The target is a protein from Acidithiobacillus that contains a polymerase beta nucleotidyltransferase domain. Its site centres on the end of a helix and the loop that follows, bordered by a second helix and by a strand leading into the C-terminal tail.

Target sequence: MHIHGQTLGKALRSQAKAQAQSMRNQIREQLVPAVAQYLPIESVWVFGSVARNEPSTNSDADVLLMLAAEIDEKTVFRSIRKALRDADLSFSCDVIAWTPKGYADRSSSQIAFFTEIMKERILLWESTNNRQNQYAG

The starting binder was a nanobody: EVQLVESGGGLVQPGGSLRLSCVGSGRTFSRNSVGWYRQAPGQEPEFLARIFIDGDIFYADSVKGRFTISRDLAKSTVYLQMDYLKPEDTAVYYCNAILTRNAREAWGQGTQVTVSS

Here is the predicted structure of the unmutated complex.
């Protein structure tokens, strides 16, 4: 039977993918609404192993917040802590947040960390400020 | 379910002031961030100001210094004080709340503000 080793490897990749999808769903359903109560978010993304469908058993999720306004770092840090507490996720998150200026500066510099995030990130949520028809109903 | 009702709109002369109110159902404003938007005919909605559940406030540059958002949690009400009004402030003004589930938005029906001599 030539299938056993390939079947096990496929099963493990499928399990990791299912775990990654479950983590992304929790972020979308629990973390995003919590952050929206404290910070003006434009969009929320995952990157890293969860975006690659490769989380290990105890992986943290890597989350990027794109902010809609300039906010000092201490306020952002406090707001993320409050949001993580309120979200009550079943796993830990490493959350980074970029202001419009912070994004522009990183985009101009094109450092490897920025480039890797932009290549692998997956959009989980985007602001509805431009969706006027949702207002009616 | 969150229900929001705006009031306080009307006709005002340039340079005048108005205070808009947004009354929410239940404990909406202690648990949800609330913002003000406006929309003139044929235009996209414009963000004006938002107050977050911990009291932080953000304003759009176009109204900073002229508009002030505030809240009274006991009355379940958020206010938008608008000073030094200009004809270009003419629009329907809406309040909105970002819900704690799925980050969906609840909107009021709007209140008309007309700035004209």
């Amino acid at each position: 039977m030539h299938i056993h080793g390939q079947t096990l490897g496929k099963a493990l990749r499928s399990q990791a993918k299912a775990q990654a999808q479950s983590m992304r769903n929790q972020i979308r359903e629990q973390l995003v609404p919590a952050v929206a109560q404290y910070l003006p978010i434009e969009s929320v993304w995952v990157f890293g192993s969860v975006a690659r469908n490769e989380p290990s058993t105890n992986s943290d999720a890597d989350v990027l917040l794109m902010l809609a306004a300039e906010i000092d770092e201490k306020t952002v840090f406090r707001s993320i802590r409050k949001a993580l507490r309120d979200a009550d996720l079943s796993f830990s998150c490493d959350v980074i947040a970029w202001t419009p200026k912070g994004y522009a500066d990183r985009s101009s510099s094109q450092i490897a960390f920025f480039t890797e995030i932009m290549k692998e990130r997956i959009l989980l949520w985007e602001s509805t400020n431009n969706r006027q028809n949702q207002y009616a109903g | 379910e969150v229900q929001l009702v705006e009031s306080g709109g009307g006709l005002v002369q340039p340079g005048g002031s108005l205070r808009l109110s947004c009354v929410g159902s239940g404990r909406t404003f202690s648990r949800n961030s609330v913002g003000w938007y406006r929309q003139a005919p044929g235009q996209e909605p414009e963000f004006l100001a938002r107050i977050f559940i911990d009291g932080d406030i953000f304003y759009a540059d176009s109204v900073k210094g002229r508009f002030t958002i505030s809240r009274d949690l006991a009355k379940s009400t958020v206010y938008l004080q608008m000073d030094y009004l200009k004809p270009e402030d003419t629009a329907v003004y809406y309040c909105n709340a970002i819900l704690t589930r799925n980050a969906r938005e609840a909107w009021g029906q709007g209140t008309q503000v007309t700035v004209s001599s």

Residues are numbered sequentially along each chain, without an antibody numbering scheme. Every structure was computed, as was every verdict on whether a swap strengthened, weakened or maintained binding; nothing was measured.

In the starting model, all three of the binder's complementarity-determining loops (CDRs) gathered around target residues A36 to P40, while its framework met the target's tail. Each round made one swap in the parent, the best design up to that point.

The first round made S33R in CDR1, and the variant ranked far lower than the starting design. The serine had hydrogen-bonded to the backbone of target A36, while its own backbone bonded to target Q37. With arginine, the binder could not be placed reliably. Such a long side chain probably could not fit where a small hydroxyl had reached the target's main chain.

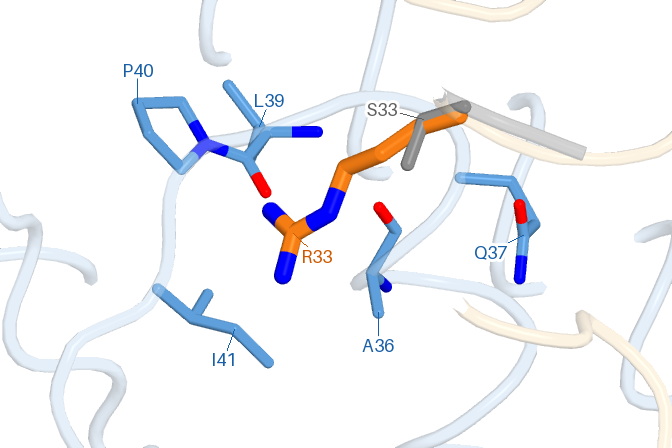
S33R laid onto the parent's pose near target A36, Q37 and P40, with the old side chain in gray, the new one in orange and target residues in blue. Here and below, any dashes link polar atoms that lie close in one sampled model; the text counts only contacts that most of the models share.

With A103F, in CDR3, computed binding went down. The alanine's methyl group had rested against target V32, P33 and W125, and the variant's binding position was uncertain. Phenylalanine matches such a nonpolar patch in chemistry, so its size was the likelier difficulty.

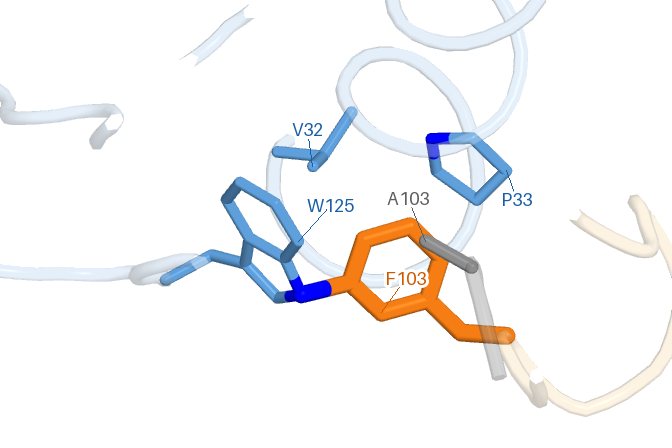
A103F beside target V32, P33 and W125.

A103W, at the same position, also came out behind the parent in the prediction. Again no dependable arrangement replaced the alanine's contacts. Taken together, the two aromatic swaps suggested that the binder lay too close to this patch to admit a ring.

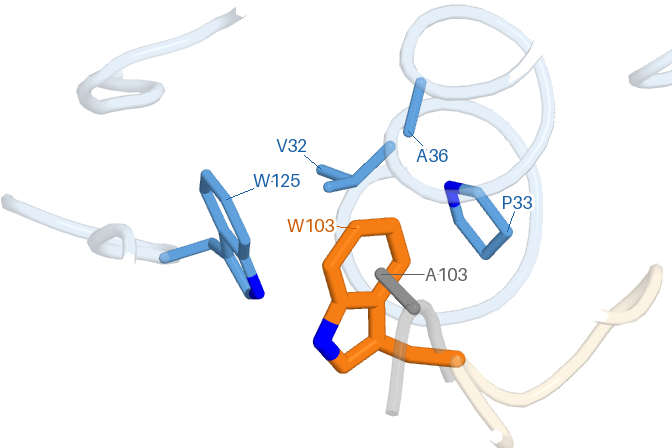
A103W with target V32, P33, A36 and W125.

Round four brought F58H in CDR2, which scored below the parent. The phenylalanine had lain against target P40 and I71, both nonpolar. Histidine keeps a flat ring but is smaller and more polar, and may have covered them less well, although the modelled complex was too uncertain to show this.

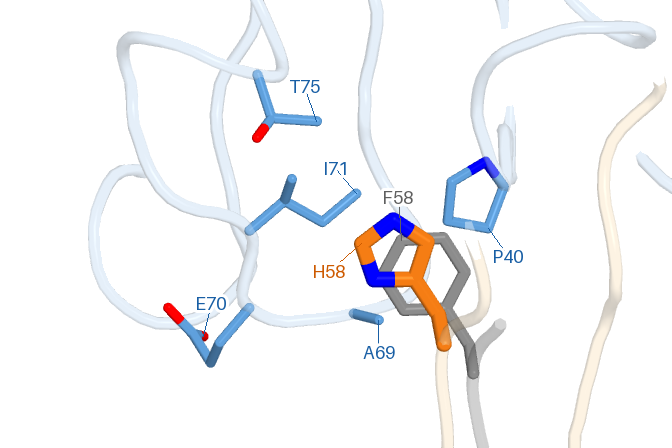
F58H near target P40, I71 and T75.

After N102E in CDR3, computed binding fell sharply. The asparagine had only grazed target E29, P33 and W125, and the variant had no well-defined placement. Such light contacts did not explain so large a drop, though repulsion between the new carboxylate and target E29 was one possibility.

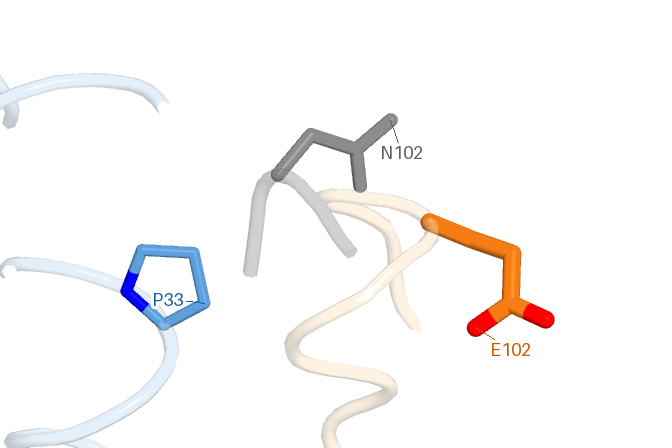
N102E laid onto the parent's pose, next to target P33.

The CDR2 swap D54N ranked far lower than the parent. The aspartate had leaned on target Y38 and formed a salt bridge with target K82; the variant yielded no trustworthy complex. Because asparagine has nearly the same shape but is neutral, the result pointed to the negative charge as the feature that mattered.

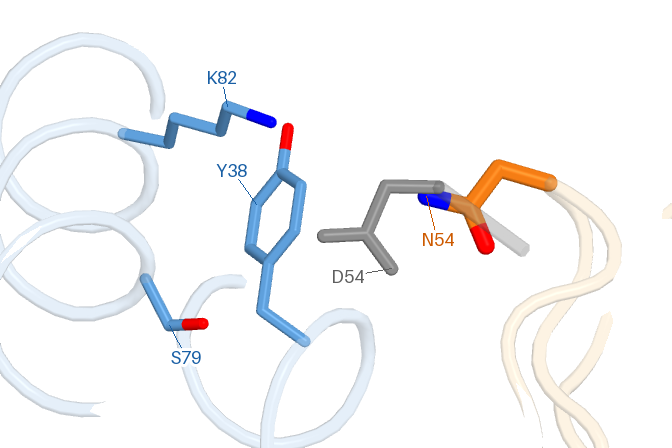
D54N with target Y38, S79 and K82.

In round seven, T100A in CDR3 came out ahead in the prediction. The threonine had merely brushed target P33 and Q37, whereas alanine settled against Q37. Elsewhere, binder I98 and E105 gained packing with target W125 and binder F47 with target A68, while binder Y94 and W107 lost their packing with target Y135. Removing a branched side chain may have let the loop sit more snugly. The T100A design became the parent.

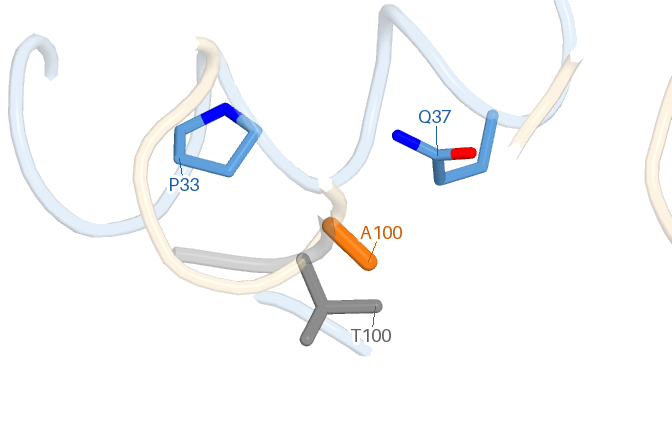
T100A beside target P33 and Q37.

S33D, made on this new parent, scored far below it. The serine had still been bonded to target A36 and Q37, but the aspartate variant could not be positioned with any certainty. A carboxylate cannot donate a hydrogen bond to a backbone carbonyl, and it is costly to bury. With arginine also disfavored, the position appeared to need something small and neutral.

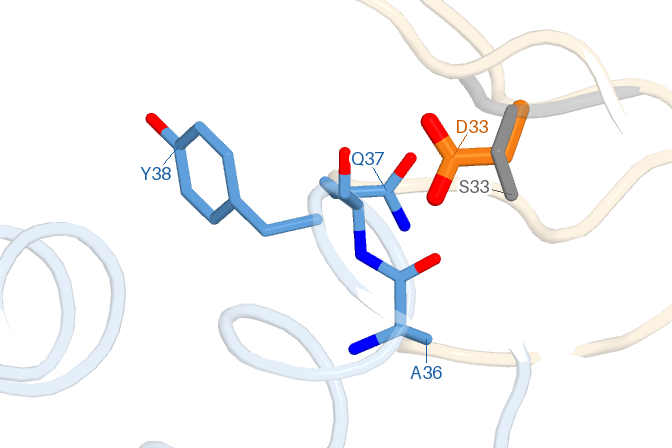
S33D laid onto the parent's pose, with target A36, Q37 and Y38.

Next came F52N in CDR2, and computed binding went up by a wide margin. The phenylalanine had spread across target Q37, Y38, L39 and P40. Asparagine concentrated on Y38, touching it and hydrogen-bonding to its backbone. Binder S33 gained packing with target Q37 but lost its bond to A36; binder F47 reached target P40, and binder E105 ceased packing against target T128.

The exposed main chain at a helix end offers partners for an amide, so the new bond may have helped, as may relief from a bulky ring. F52N was carried forward with T100A.

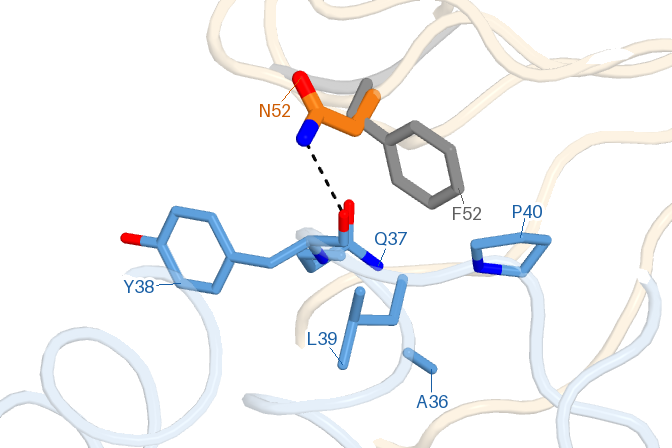
F52N along target residues A36 to P40.

F29I, in CDR1, left computed binding about where it was. Neither side chain kept up any contact with the target, which was consistent with one hydrophobic residue standing in for another outside the interface. The swap was not kept.

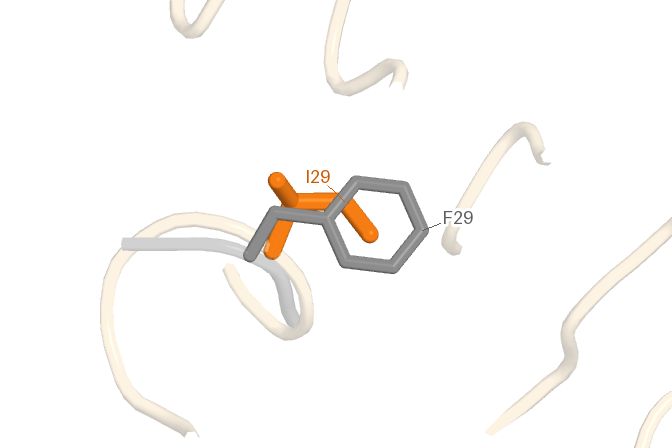
F29I, with no target residue near enough to be drawn.

In round eleven, N102I ranked lower than the parent. Both residues only skimmed target P33, and the differences lay around them. Binder A100 lost its contact with target Q37, and binder A103 lost its packing and backbone hydrogen bond with target W125. New contacts from binder N32 and I98 to target Q37, and a restored bond from binder S33 to target A36, evidently did not compensate. Since glutamate had also fared poorly here, asparagine may have served mainly to shape the CDR3 turn.

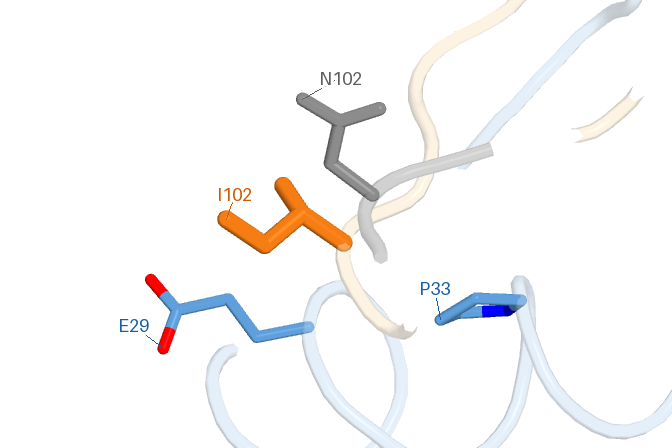
N102I near target E29 and P33.

N52D came out far behind in the prediction. Aspartate still touched target Y38 but lost the hydrogen bond to its backbone, and the binder shifted. Binder D56 gained a salt bridge with target K82, while binder A100 parted from target Q37. The likely cost was a negative charge near backbone carbonyls, where the neutral amide had been well accommodated.

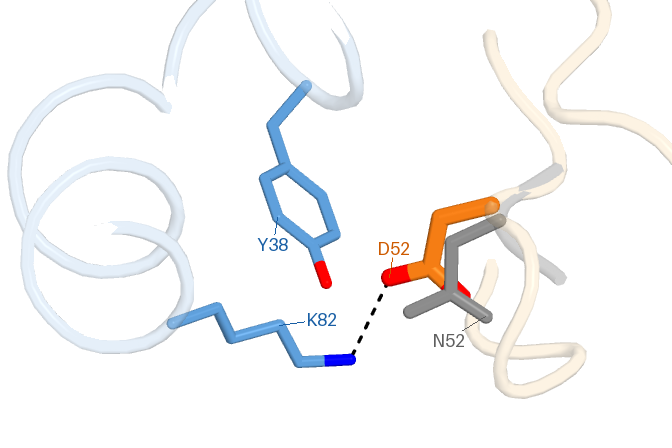
N52D with target Y38 and K82, the old binder laid onto the new pose.

Another swap at that position, N52Y, likewise scored far below the parent. Tyrosine covered target Q37 through P40, as the original phenylalanine had, without the asparagine's backbone bond. The binder moved, and its S33 lost packing with target Q37, as did its F47 with target P40 and A68. A rigid ring here seemed to make its own contacts at the expense of its neighbours' contacts.

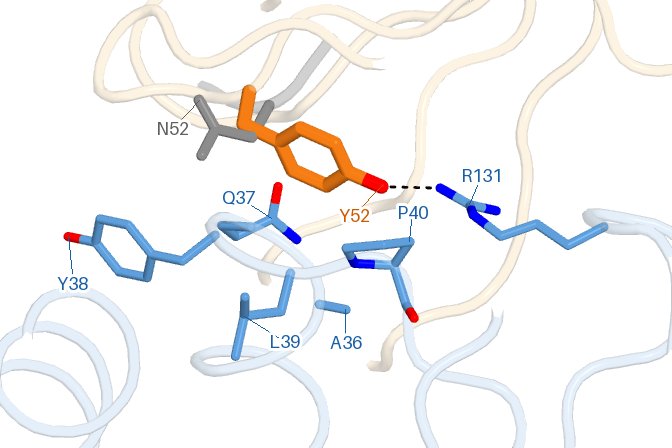
N52Y with target A36 to P40 and R131.

A100R ranked about level with the parent. Arginine lay against target Q37 just as alanine had, so small size alone was unlikely to explain the earlier gain over threonine. Both lack threonine's branch next to the backbone, which may have been the relevant difference. Alanine was retained.

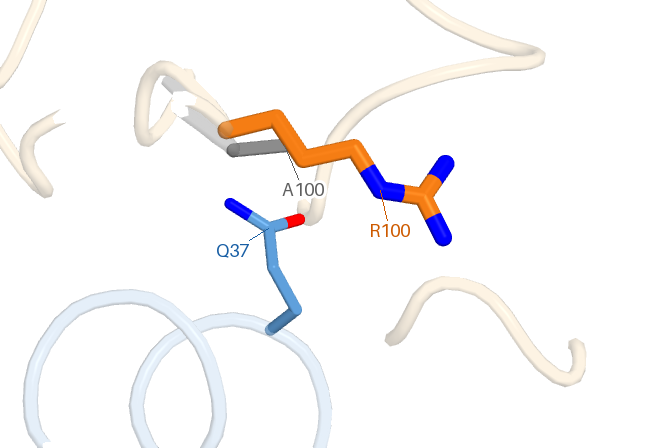
A100R beside target Q37.

With N52M in round fifteen, the design scored above the parent. Methionine gave up the hydrogen bond to target Y38 and stretched along Q37, Y38, L39 and P40. Binder S33 regained its bond to the backbone of target A36, binder I98 returned to target W125, and the binder's framework Y37 packed against target N129.

The backbone bond from position 52 was therefore dispensable. Methionine touched the same residues as the aromatic rings, and its slender, flexible chain probably did so without crowding the rest of the interface. N52M joined T100A in the new parent.

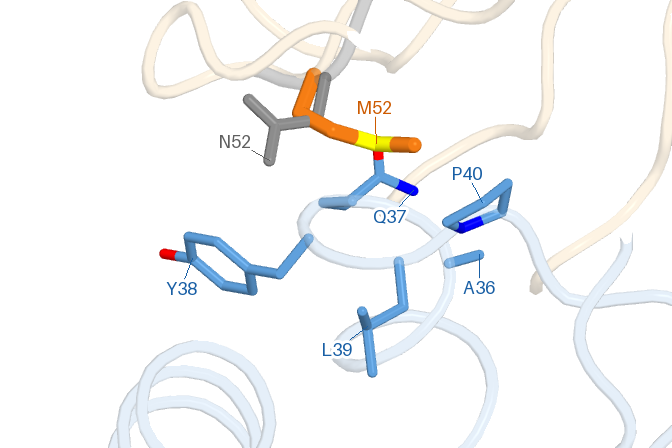
N52M along target residues A36 to P40.

The CDR1 swap R31G made no appreciable difference to the ranking. Arginine and glycine each had only marginal contact with target Q37, suggesting that the long charged side chain contributed little. The parent kept R31.

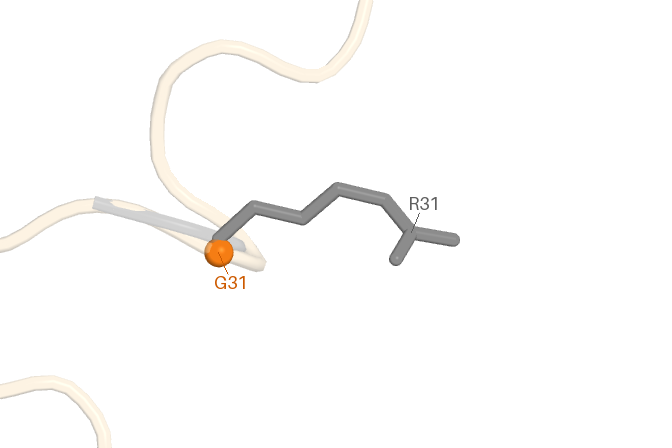
R31G, with no target residue close enough to be shown.

On making M52K, computed binding went down steeply. The methionine had packed along target Q37 to P40, whereas the lysine variant had no reliable placement. Lysine is similarly long and flexible but ends in a charge. Alongside the aspartate result, this suggested that the position tolerated charge of either sign poorly.

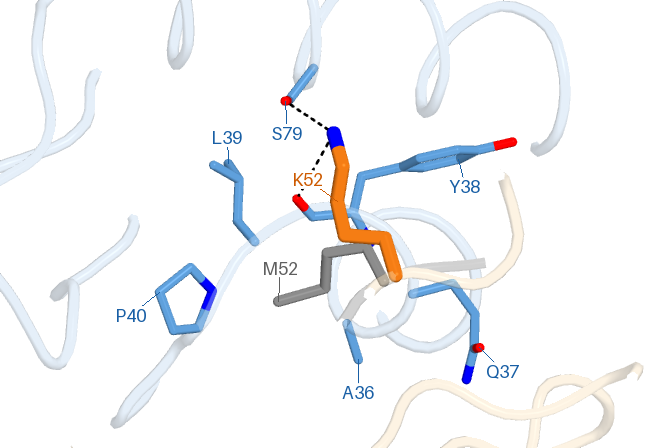
M52K with target A36 to P40 and S79.

The best design overall was F52M+T100A relative to the start. It ranked far higher than the starting nanobody, and its interface was predicted with confidence.

Its sequence: EVQLVESGGGLVQPGGSLRLSCVGSGRTFSRNSVGWYRQAPGQEPEFLARIMIDGDIFYADSVKGRFTISRDLAKSTVYLQMDYLKPEDTAVYYCNAILARNAREAWGQGTQVTVSS

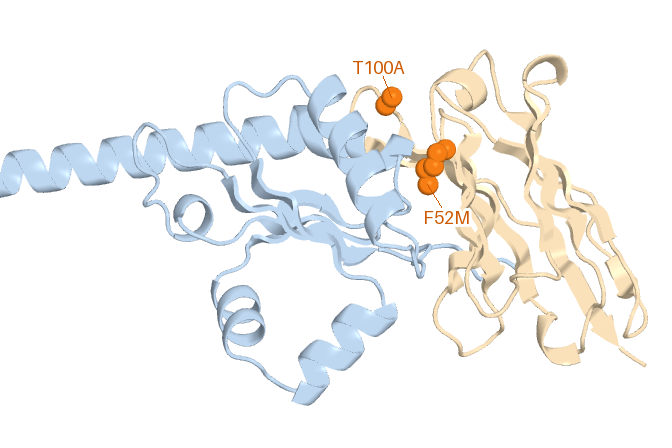
The whole final complex, with the target in pale blue, the binder in pale orange and the side chains of F52M+T100A as orange spheres.

The predictions favored a binder that fitted closely around target A36 to P40. Binder S33 supplied a small hydrogen-bond donor to the target's main chain, and the backbones of binder S33, I53 and I98 bonded to target Q37. Binder position 52 did best with a neutral, non-aromatic side chain, methionine first and asparagine next. Around this centre, the preferred binder residues were an acidic D54 facing target K82, a nonpolar F58 on target P40, I71 and T75, and a small A103 against target V32, P33 and W125. Alanine or arginine served at binder position 100, and asparagine at 102. Binder F47, E105 and W107 extended the modelled interface but were never varied, while the swaps at binder positions 29 and 31 mattered little.

On the binder, the predictions disfavored charged residues at 33 and 52, aromatic rings at 52 and 103, loss of the charge at 54, histidine at 58, threonine at 100, and glutamate or isoleucine at 102.